# Reading a Carrier Domain's Serine Site: An Antibody Worked Through, Change by Change

One serine stands out on this target, a carrier domain-containing protein from Flavobacteriaceae. It follows a Gly-Leu-Asp stretch, and in carrier proteins a serine in such a motif typically holds the phosphopantetheine arm that carries the cargo.

Target sequence: MFSFFENKKEKESSSSNEKSSLDIVKELVLRINEDIDTDKIKPEELLENLGLDSIKFMDILLSLEDILGMELEYFIEEIELSEIVRVEDLVNTIDKLKS

That serine is Ser54. Around it lie greasy residues (Leu47, Ile55, Phe57, Met58, Leu81, Ile84) and acidic ones (Glu48, Asp53, Glu77, Glu83). The binder is an antibody Fv, and its residues are numbered sequentially along each chain shown.

Starting binder, heavy chain then light chain: VH: QVQLQQPGTELVKPGASVKLSCKASGYEFTYFYMHWVKQRPGQGLEWIGHIFPYFGKTNYNEKFKRMATLTVDKSSSTAYMQLSSLTSEDSAVYYCARRGLFSVGSDAYWGQGTSVTVSS VL: EIQMTQTTSSLSASLGDRVTISCRASQDINRLLNWYQQKPDGTVKLLIYYADLLNSGVPSRFSGSGSGTDYSLTISNLEQEDIATYFCQQLKSTPRTFGGGTKLEIK

Computed backbone of the complex, before any changes:
Amino acid sequence: MFSFFENKKEKESSSSNEKSSLDIVKELVLRINEDIDTDKIKPEELLENLGLDSIKFMDILLSLEDILGMELEYFIEEIELSEIVRVEDLVNTIDKLKS
Amino acid sequence: QVQLQQPGTELVKPGASVKLSCKASGYEFTYFYMHWVKQRPGQGLEWIGHIFPYFGKTNYNEKFKRMATLTVDKSSSTAYMQLSSLTSEDSAVYYCARRGLFSVGSDAYWGQGTSVTVSS
Amino acid sequence: EIQMTQTTSSLSASLGDRVTISCRASQDINRLLNWYQQKPDGTVKLLIYYADLLNSGVPSRFSGSGSGTDYSLTISNLEQEDIATYFCQQLKSTPRTFGGGTKLEIK
């Protein structure tokens, strides 16, 4: 668990909650780009600037299967992939899929 | 090196069908959308639809849904578009075009197009 | 579906000129817009994606701008190789509609 727990006191008081979608995205990005500073993984950042390409993005989608408990084939139709450009777009997509 | 190879020309009779090929090389075929685009002589581009080869999932422009069928052969890294019940309005150049899963500009590549002529 | 309009179907300019090609969407497309160059031989290349991001290998004299419904492609210092037809395409929704194209000629 990296520093995406930015405020230890705040995170501990909300520890009964599930991982935020931003925390999920940070974890997935780190698995693919181990050299990245997690402080650079901000909602407004372009995914391309974090070192993602379509191959790595496919790997992210496959990793989401375990996290969401469903197969990519079933949730991919609920994703507007052309609208995913920034970190926040991926976060919003994960939020939608969790609900 | 990414390449999309399409045959140059196809001559077809009205009412017949044709199956256009797009052979891909130089990349992971199943990780990228394949789009198909129509261009009538002297006119603009029309999006026909796309296929995601990993699952074989398609999405069609409603205008083309009754006459176009998109498939892939993963083992040969080849995308296909079958056009059925052809009329003279279907005479056009048909392009295949690769596109990435999300908006990364370097992912887009176009074939040279196949010129289809429907003639009685 | 989203209609894309390029009102100028052809354009003549001189070598070294700056030209601007416009593209209008029938609704907000949130900058999800590409610009393509089609050479006379039919070859198509992506120039600009996400309204203003320059594709790798494309000369910096090409630039894109716009938001909402109004977008443009600007070509500075026109060169002979820029003879082509230019198309916009929206990626907000399916069908992924194109503009009608703007044919650029060098006089």
């Amino acid at each position: 668990m990296f520093s995406f727990f930015e405020n230890k006191k705040e995170k501990e008081s909300s520890s009964s909650n599930e991982k935020s979608s931003l925390d999920i995205v940070k974890e997935l990005v780190l698995r693919i780009n181990e050299d990245i500073d997690t402080d650079k993984i901000k909602p407004e950042e372009l995914l391309e600037n974090l070192g993602l390409d379509s191959i790595k993005f496919m790997d992210i989608l496959l990793s989401l299967e375990d996290i969401l408990g469903m197969e990519l084939e079933y949730f991919i139709e609920e994703i507007e992939l052309s609208e995913i450009v920034r970190v926040e777009d991926l976060v919003n997509t994960i939020d939608k899929l969790k609900s | 090196q990414v390449q999309l190879q399409q045959p140059g020309t196809e001559l077809v009779k009205p009412g017949a069908s044709v199956k256009l090929s797009c052979k891909a090389s130089g990349y992971e075929f199943t990780y990228f959308y394949m789009h198909w685009v129509k261009q009538r002589p002297g006119q603009g581009l029309e999006w026909i639809g796309h296929i995601f080869p990993y699952f074989g999932k398609t999405n069609y422009n409603e205008k083309f849904k009754r006459m176009a069928t998109l498939t892939v052969d993963k083992s040969s890294s080849t995308a296909y578009m079958q056009l059925s019940s052809l009329t003279s309005e279907d005479s056009a150049v048909y392009y295949c075009a690769r596109r990435g899963l999300f908006s990364v500009g370097s992912d887009a590549y176009w074939g040279q197009g196949t010129s289809v002529t429907v003639s009685s | 579906e989203i209609q894309m309009t390029q009102t100028t179907s052809s354009l003549s300019a001189s070598l070294g000129d700056r030209v601007t090609i416009s593209c209008r969407a029938s609704q907000d497309i949130n900058r999800l817009l590409n610009w393509y160059q089609q050479k006379p031989d039919g070859t198509v290349k992506l120039l600009i994606y996400y309204a203003d991001l320059l594709n790798s290998g494309v000369p910096s004299r090409f630039s894109g701008s716009g938001s909402g419904t109004d977008y443009s492609l600007t070509i500075s210092n026109l060169e002979q190789e820029d003879i082509a037809t230019y198309f916009c395409q929206q990626l907000k929704s399916t069908p992924r509609t194109f503009g009608g194209g703007t044919k650029l000629e060098i006089k």

All structures and outcomes here are computed predictions; no binding has been measured in a laboratory.

In the starting model, heavy-chain CDR-H3 lies over the serine region, CDR-H1 and CDR-H2 cover the neighbouring helices, and the light chain meets Glu48 and the Ser82 to Val85 stretch. Each round makes one change to the incumbent, the best design so far.

## Heavy-chain Leu101Met

I wonder if you could help me understand the effect of heavy-chain Leu101Met on how well the binder recognises the target. Leu101, in CDR-H3, packs against the target's Phe57, Met58 and Leu81, and its backbone hydrogen-bonds to Ser54.

Result: Recognition is predicted to stay essentially the same, and the incumbent is kept. Met101 preserves all of those contacts and adds Leu61. Both side chains are greasy and similar in size, which probably explains the tie.

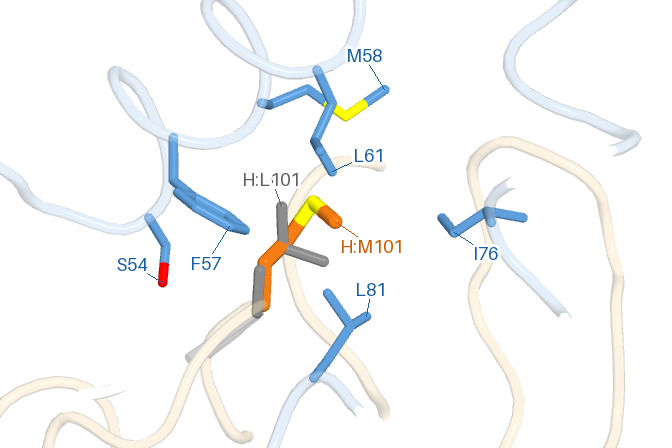
Heavy-chain Leu101Met, old side chain gray and new one orange, near the target's Ser54, Phe57, Met58 and Leu81 in blue. In every panel, a dashed line is a polar contact in that particular model; only those that persist from model to model count as bonds in the text.

## Light-chain Leu91Val

Should light-chain Leu91Val be avoided? Leu91 sits in CDR-L3, where its backbone hydrogen-bonds to the target's Ser82.

Result: No, it is predicted to boost binding, and Val91 joins the incumbent. The backbone bond to Ser82 is still there and no new contact appears, so the contacts do not explain the gain.

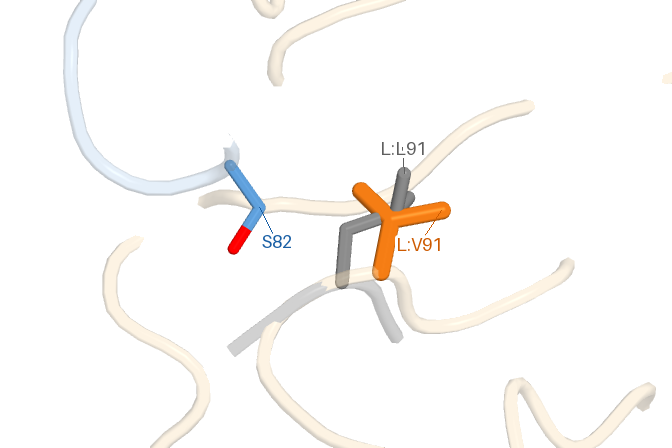
Light-chain Leu91Val beside the target's Ser82.

## Heavy-chain Phe102Ala

True or false: heavy-chain Phe102Ala makes the binder a weaker binder of the target. Phe102, in CDR-H3, packs against the target's Leu47, Asp53 and Phe57.

Result: True, it is predicted to become much weaker, and the change is dropped. Ala102 touches only Ser82, which light-chain Val91 now packs against too. Alanine is probably too small to replace the broad greasy surface of the phenylalanine ring.

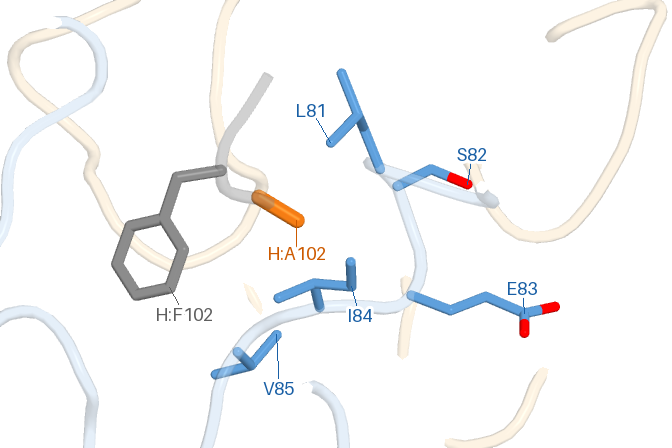
Heavy-chain Phe102Ala, the old binder laid onto the new pose, with the target's Leu81, Ser82, Glu83, Ile84 and Val85.

## Heavy-chain Leu101Phe

I wonder if you could help me understand what heavy-chain Leu101Phe does to recognition of the target. In the incumbent, Leu101 packs against the target's Phe57, Met58 and Leu81.

Result: Recognition is predicted to suffer, and Leu101 stays. Phe101 keeps those three contacts, adds Leu61 and gains a backbone hydrogen bond to Ser54. Elsewhere, heavy-chain Phe102 picks up Ile84 while heavy-chain Phe52 loses Ile76. On balance, the contacts do not account for the drop.

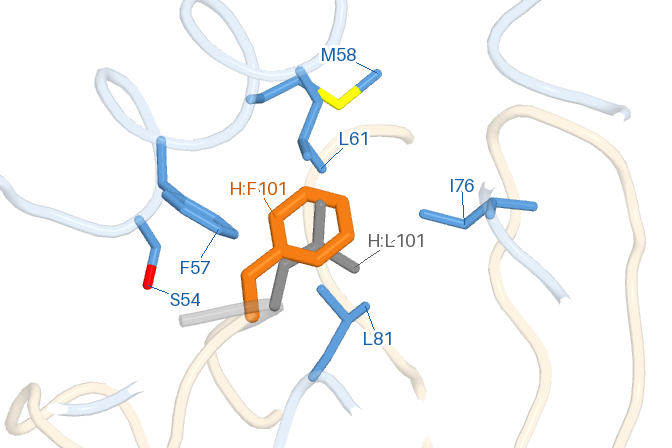
Heavy-chain Leu101Phe near the target's Ser54, Phe57, Met58, Leu61 and Leu81.

## Light-chain Arg96Trp

Should light-chain Arg96Trp be avoided? Arg96, in CDR-L3, makes only marginal contact with the target's Ser82.

Result: No, binding is predicted to improve, and Trp96 is carried forward. The tryptophan touches Ser82 just as lightly. The new contacts come from the heavy chain: Leu101 packs against Ser54, Phe102 against Ile84, and the backbone of Ser103 bonds to that of Ile84. How a light-chain change brings this about is not clear from the contacts.

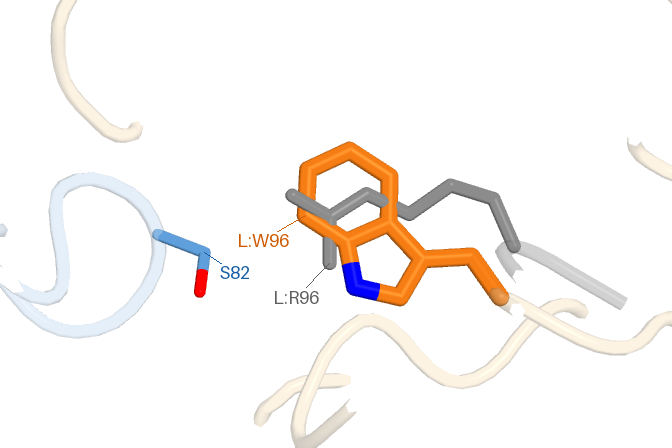
Light-chain Arg96Trp beside the target's Ser82.

## Heavy-chain Asp107Met

True or false: heavy-chain Asp107Met makes the binder a weaker binder of the target. Asp107, near the end of CDR-H3, hydrogen-bonds to the target's Ser54.

Result: True, a large loss is predicted, and Asp107 stays. The model cannot settle on a reliable placement for this variant, so its new contacts cannot be read. One likely factor is that methionine's greasy side chain cannot replace aspartate's hydrogen bond to the serine.

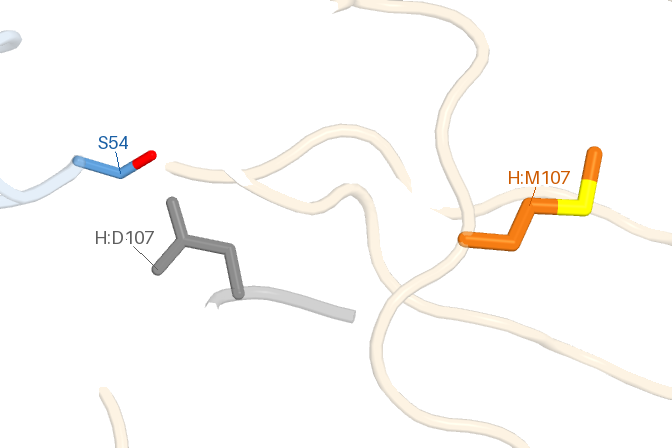
Heavy-chain Asp107Met, the variant laid onto the earlier design's pose, beside the target's Ser54.

## Heavy-chain Val104Leu

I wonder if you could help me understand how heavy-chain Val104Leu affects recognition of the target. Val104, in CDR-H3, packs against the target's Glu48.

Result: Recognition is predicted to suffer, and the incumbent is unchanged. Leu104 still meets Glu48 and now reaches Asp53 as well, while heavy-chain Leu101 loses its packing on Ser54. Pressing a larger greasy side chain against a charged aspartate may bring little benefit.

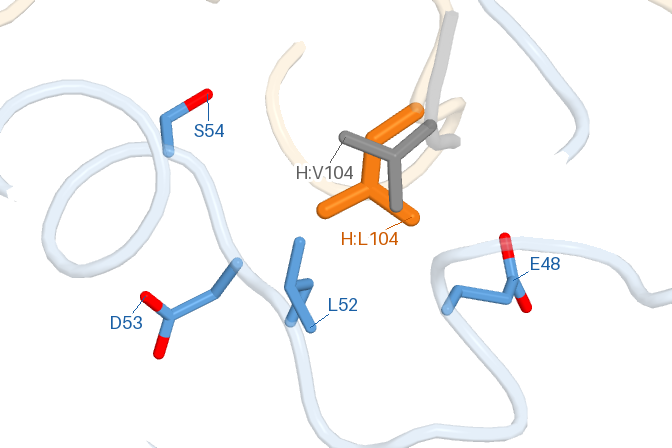
Heavy-chain Val104Leu near the target's Glu48, Leu52, Asp53 and Ser54.

## Heavy-chain Ser103Asn

Should heavy-chain Ser103Asn be avoided? Ser103 lies in CDR-H3. Its side chain hydrogen-bonds to the backbone of the target's Ser82, and its own backbone pairs with that of Ile84.

Result: No, it is predicted to strengthen binding, and Asn103 enters the incumbent. Both hydrogen bonds survive, and the side chain now also packs against Ser82 and Val85. Asparagine is polar like serine but larger, which probably lets it keep the bond while covering more of the target.

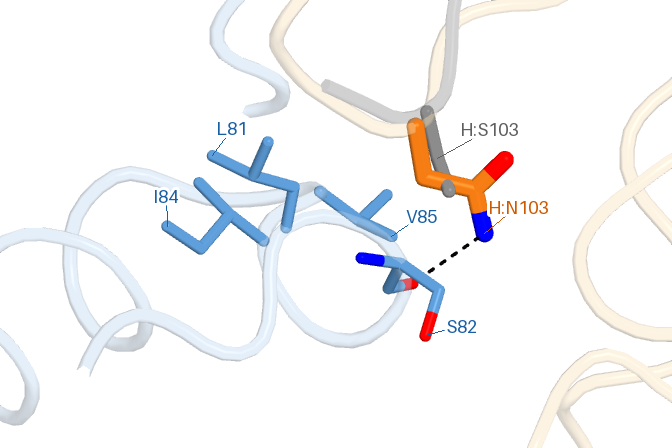
Heavy-chain Ser103Asn near the target's Leu81, Ser82, Ile84 and Val85.

## Heavy-chain Asp107Thr

True or false: heavy-chain Asp107Thr makes the binder a weaker binder of the target. Asp107 is still hydrogen-bonded to the target's Ser54.

Result: True, it is predicted to become weaker, and the change is not kept. Thr107 barely reaches Ser54, and heavy-chain Leu101 no longer packs there either. Threonine is polar but lacks aspartate's charge, and the lost hydrogen bond is the likeliest cause.

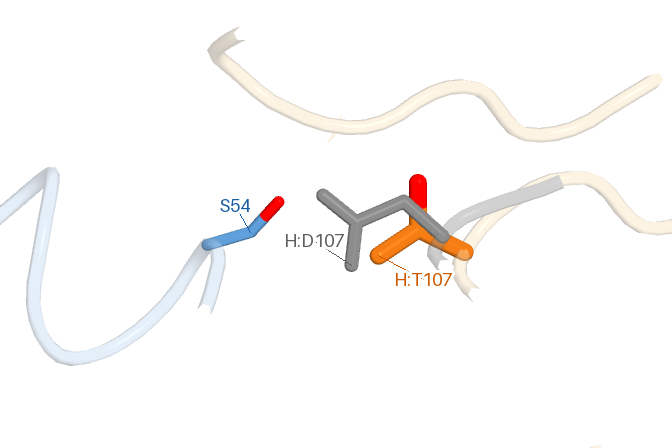
Heavy-chain Asp107Thr beside the target's Ser54.

## Heavy-chain Tyr33Ser

I wonder if you could help me understand the effect of heavy-chain Tyr33Ser on how well the binder recognises the target. Tyr33, in CDR-H1, packs against the target's Leu81.

Result: Recognition is predicted to suffer, so Tyr33 remains. Ser33 has no lasting contact with the target. A small polar side chain is probably a poor partner for a greasy leucine.

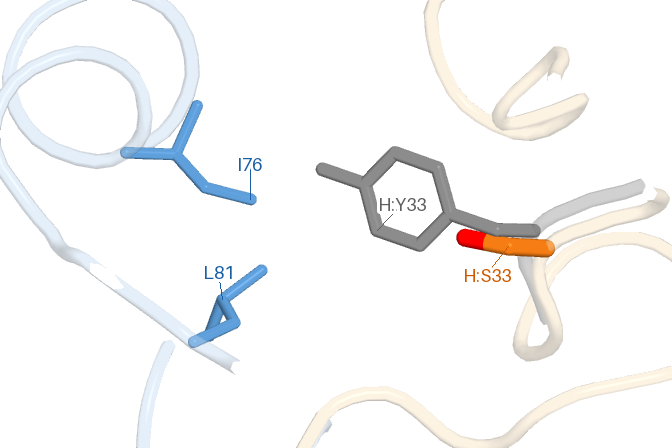
Heavy-chain Tyr33Ser near the target's Ile76 and Leu81.

## Heavy-chain Tyr33Ile

Should heavy-chain Tyr33Ile be avoided? The starting point is the same: Tyr33 packs against the target's Leu81.

Result: Not necessarily; it is predicted to be neutral, and the incumbent stands. Ile33 only grazes Leu81, so close packing there does not seem essential. Isoleucine's greasy character may be what makes it tolerable where serine is not.

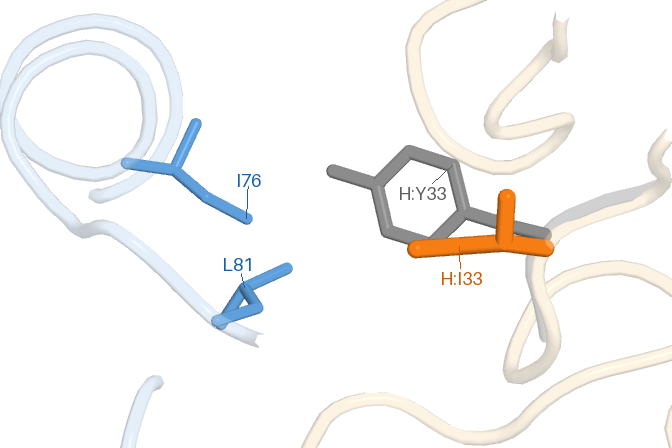
Heavy-chain Tyr33Ile near the target's Ile76 and Leu81.

## Light-chain Tyr49Glu

True or false: light-chain Tyr49Glu makes the binder a weaker binder of the target. Tyr49 is a framework residue, yet it hydrogen-bonds to the target's Glu48.

Result: True, binding is predicted to fall sharply, and Tyr49 is retained. Glu49 holds no steady contact. On the heavy chain, Leu101 loses Ser54 and Met58 but gains Leu81, Tyr31 bonds to Asp59, and Val104 packs against Val85. Placing a negative charge near the acidic Glu48 likely causes repulsion, on top of the lost hydrogen bond.

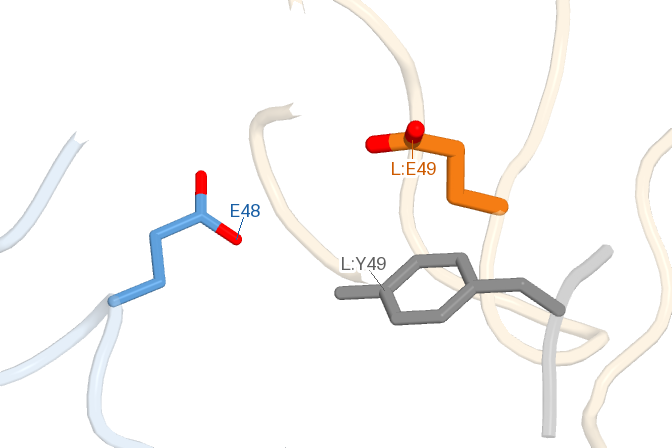
Light-chain Tyr49Glu beside the target's Glu48.

## Heavy-chain Phe102Arg

I wonder if you could help me understand what heavy-chain Phe102Arg does to recognition. In the incumbent, Phe102 packs against the target's Leu47, Leu52, Asp53, Phe57 and Ile84.

Result: Recognition is predicted to suffer, and Phe102 stays. Arg102 still packs against Leu47, Phe57 and Ile84, and its side chain hydrogen-bonds to the backbone of Leu52 and Ile84. Nearby, heavy-chain Leu101 loses Ser54 but gains Leu81, which Tyr33 gives up. A charged side chain is probably costly among so many greasy neighbours.

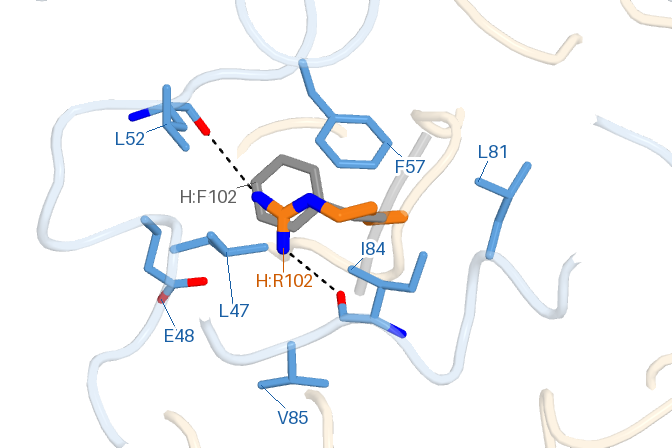
Heavy-chain Phe102Arg near the target's Leu47, Leu52, Phe57 and Ile84.

## Heavy-chain Tyr31Phe

Should heavy-chain Tyr31Phe be avoided? Tyr31, in CDR-H1, packs against the target's Ile55 and Met58.

Result: Not necessarily; binding is predicted to hold level, and the incumbent is kept. Phe31 packs against the same two residues. The aromatic ring probably does the work here, with little need for the hydroxyl.

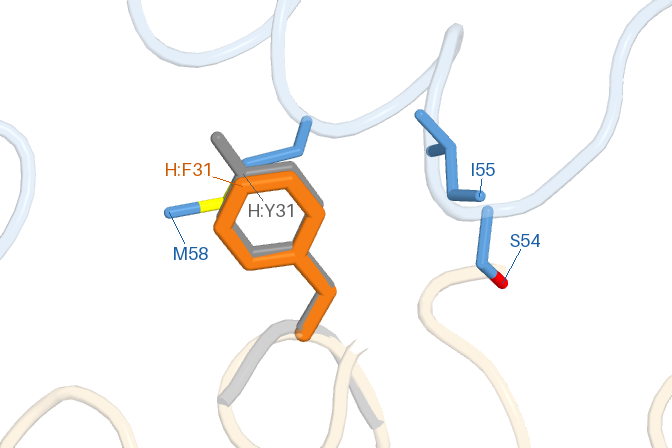
Heavy-chain Tyr31Phe near the target's Ser54, Ile55 and Met58.

## Heavy-chain Tyr54Phe

True or false: heavy-chain Tyr54Phe makes the binder a weaker binder of the target. Tyr54, in CDR-H2, packs against the target's Met58.

Result: False; its predicted binding barely shifts, and Tyr54 stays in place. Phe54 keeps the packing on Met58, so the hydroxyl again looks dispensable.

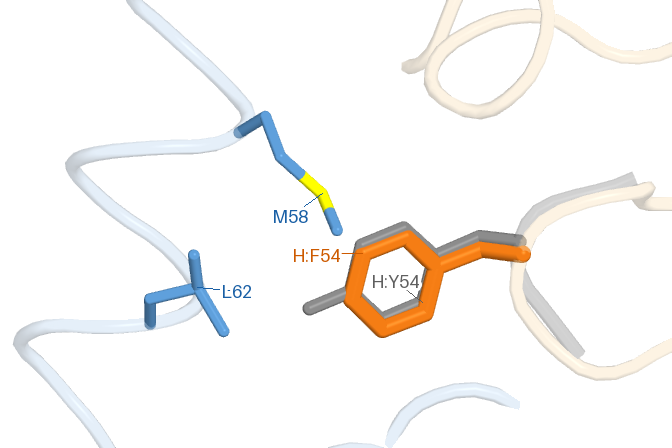
Heavy-chain Tyr54Phe near the target's Met58 and Leu62.

## Heavy-chain Tyr54Asp

I wonder if you could help me understand how heavy-chain Tyr54Asp affects recognition of the target. As before, Tyr54 packs against the target's Met58.

Result: Recognition is predicted to suffer, and the change is set aside. Asp54 hardly meets Met58. A small charged side chain likely cannot replace an aromatic ring against a greasy methionine.

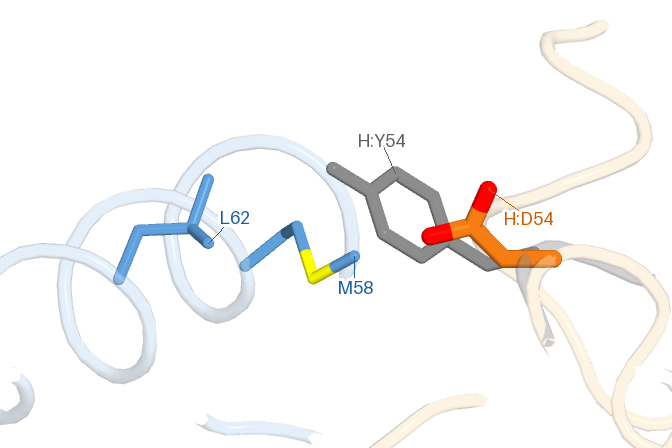
Heavy-chain Tyr54Asp near the target's Met58 and Leu62.

## Light-chain Tyr49Pro

Should light-chain Tyr49Pro be avoided? Tyr49 supplies the hydrogen bond to the target's Glu48.

Result: Yes, binding is predicted to drop severely, and the incumbent keeps Tyr49. Pro49 makes no steady contact. On the heavy chain, Leu101 loses Ser54, Phe102 loses Ile84, and Asn103 loses its backbone bond to Ile84. Proline's side chain cannot form hydrogen bonds, so losing the one to Glu48 is a likely part of the cause.

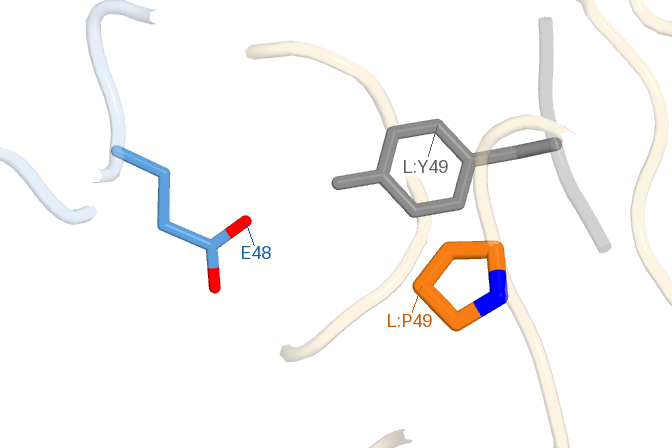
Light-chain Tyr49Pro beside the target's Glu48.

## The Final Design

The best design carries light-chain Leu91Val, light-chain Arg96Trp and heavy-chain Ser103Asn. It is predicted to bind far better than the starting binder.

Final binder, heavy chain then light chain: VH: QVQLQQPGTELVKPGASVKLSCKASGYEFTYFYMHWVKQRPGQGLEWIGHIFPYFGKTNYNEKFKRMATLTVDKSSSTAYMQLSSLTSEDSAVYYCARRGLFNVGSDAYWGQGTSVTVSS VL: EIQMTQTTSSLSASLGDRVTISCRASQDINRLLNWYQQKPDGTVKLLIYYADLLNSGVPSRFSGSGSGTDYSLTISNLEQEDIATYFCQQVKSTPWTFGGGTKLEIK

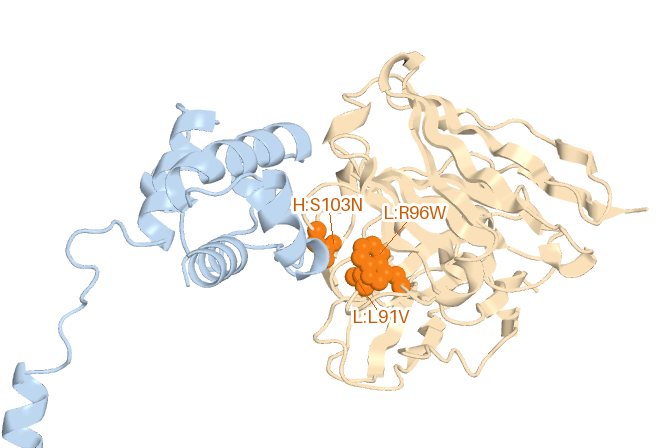
The whole final complex, target pale blue and binder pale orange, with the side chains that differ from the start shown as orange spheres.

## What This Target Wants from a Binder

The predictions favor a large aromatic at heavy-chain 102, set among Leu47, Leu52, Phe57 and Ile84; alanine and arginine both fall short. Beside it, position 101 accepts leucine or methionine but not phenylalanine, and position 104 prefers valine to leucine.

Polar contacts matter just as much. Aspartate at heavy-chain 107 is favored for its hydrogen bond to Ser54, and tyrosine at light-chain 49 for its bond to Glu48. At both positions, every replacement tried is predicted to cost binding. Asparagine at heavy-chain 103 suits the Ser82 to Val85 stretch, combining hydrogen bonding with packing.

Around the edge, heavy-chain 31 and 54 call for an aromatic ring, with or without a hydroxyl. Position 33 tolerates tyrosine or isoleucine, but not serine. Valine at light-chain 91 and tryptophan at 96 are favored too, for reasons the contacts leave open.

In the final model, heavy-chain Lys57 and light-chain Lys92 form salt bridges with Glu77 and Glu83. Neither lysine is varied, so their importance is untested, though positive charge suits acidic partners. What the predictions advise against is negative charge facing Glu48, charged side chains in the greasy pocket, and the loss of the hydrogen bond to Ser54.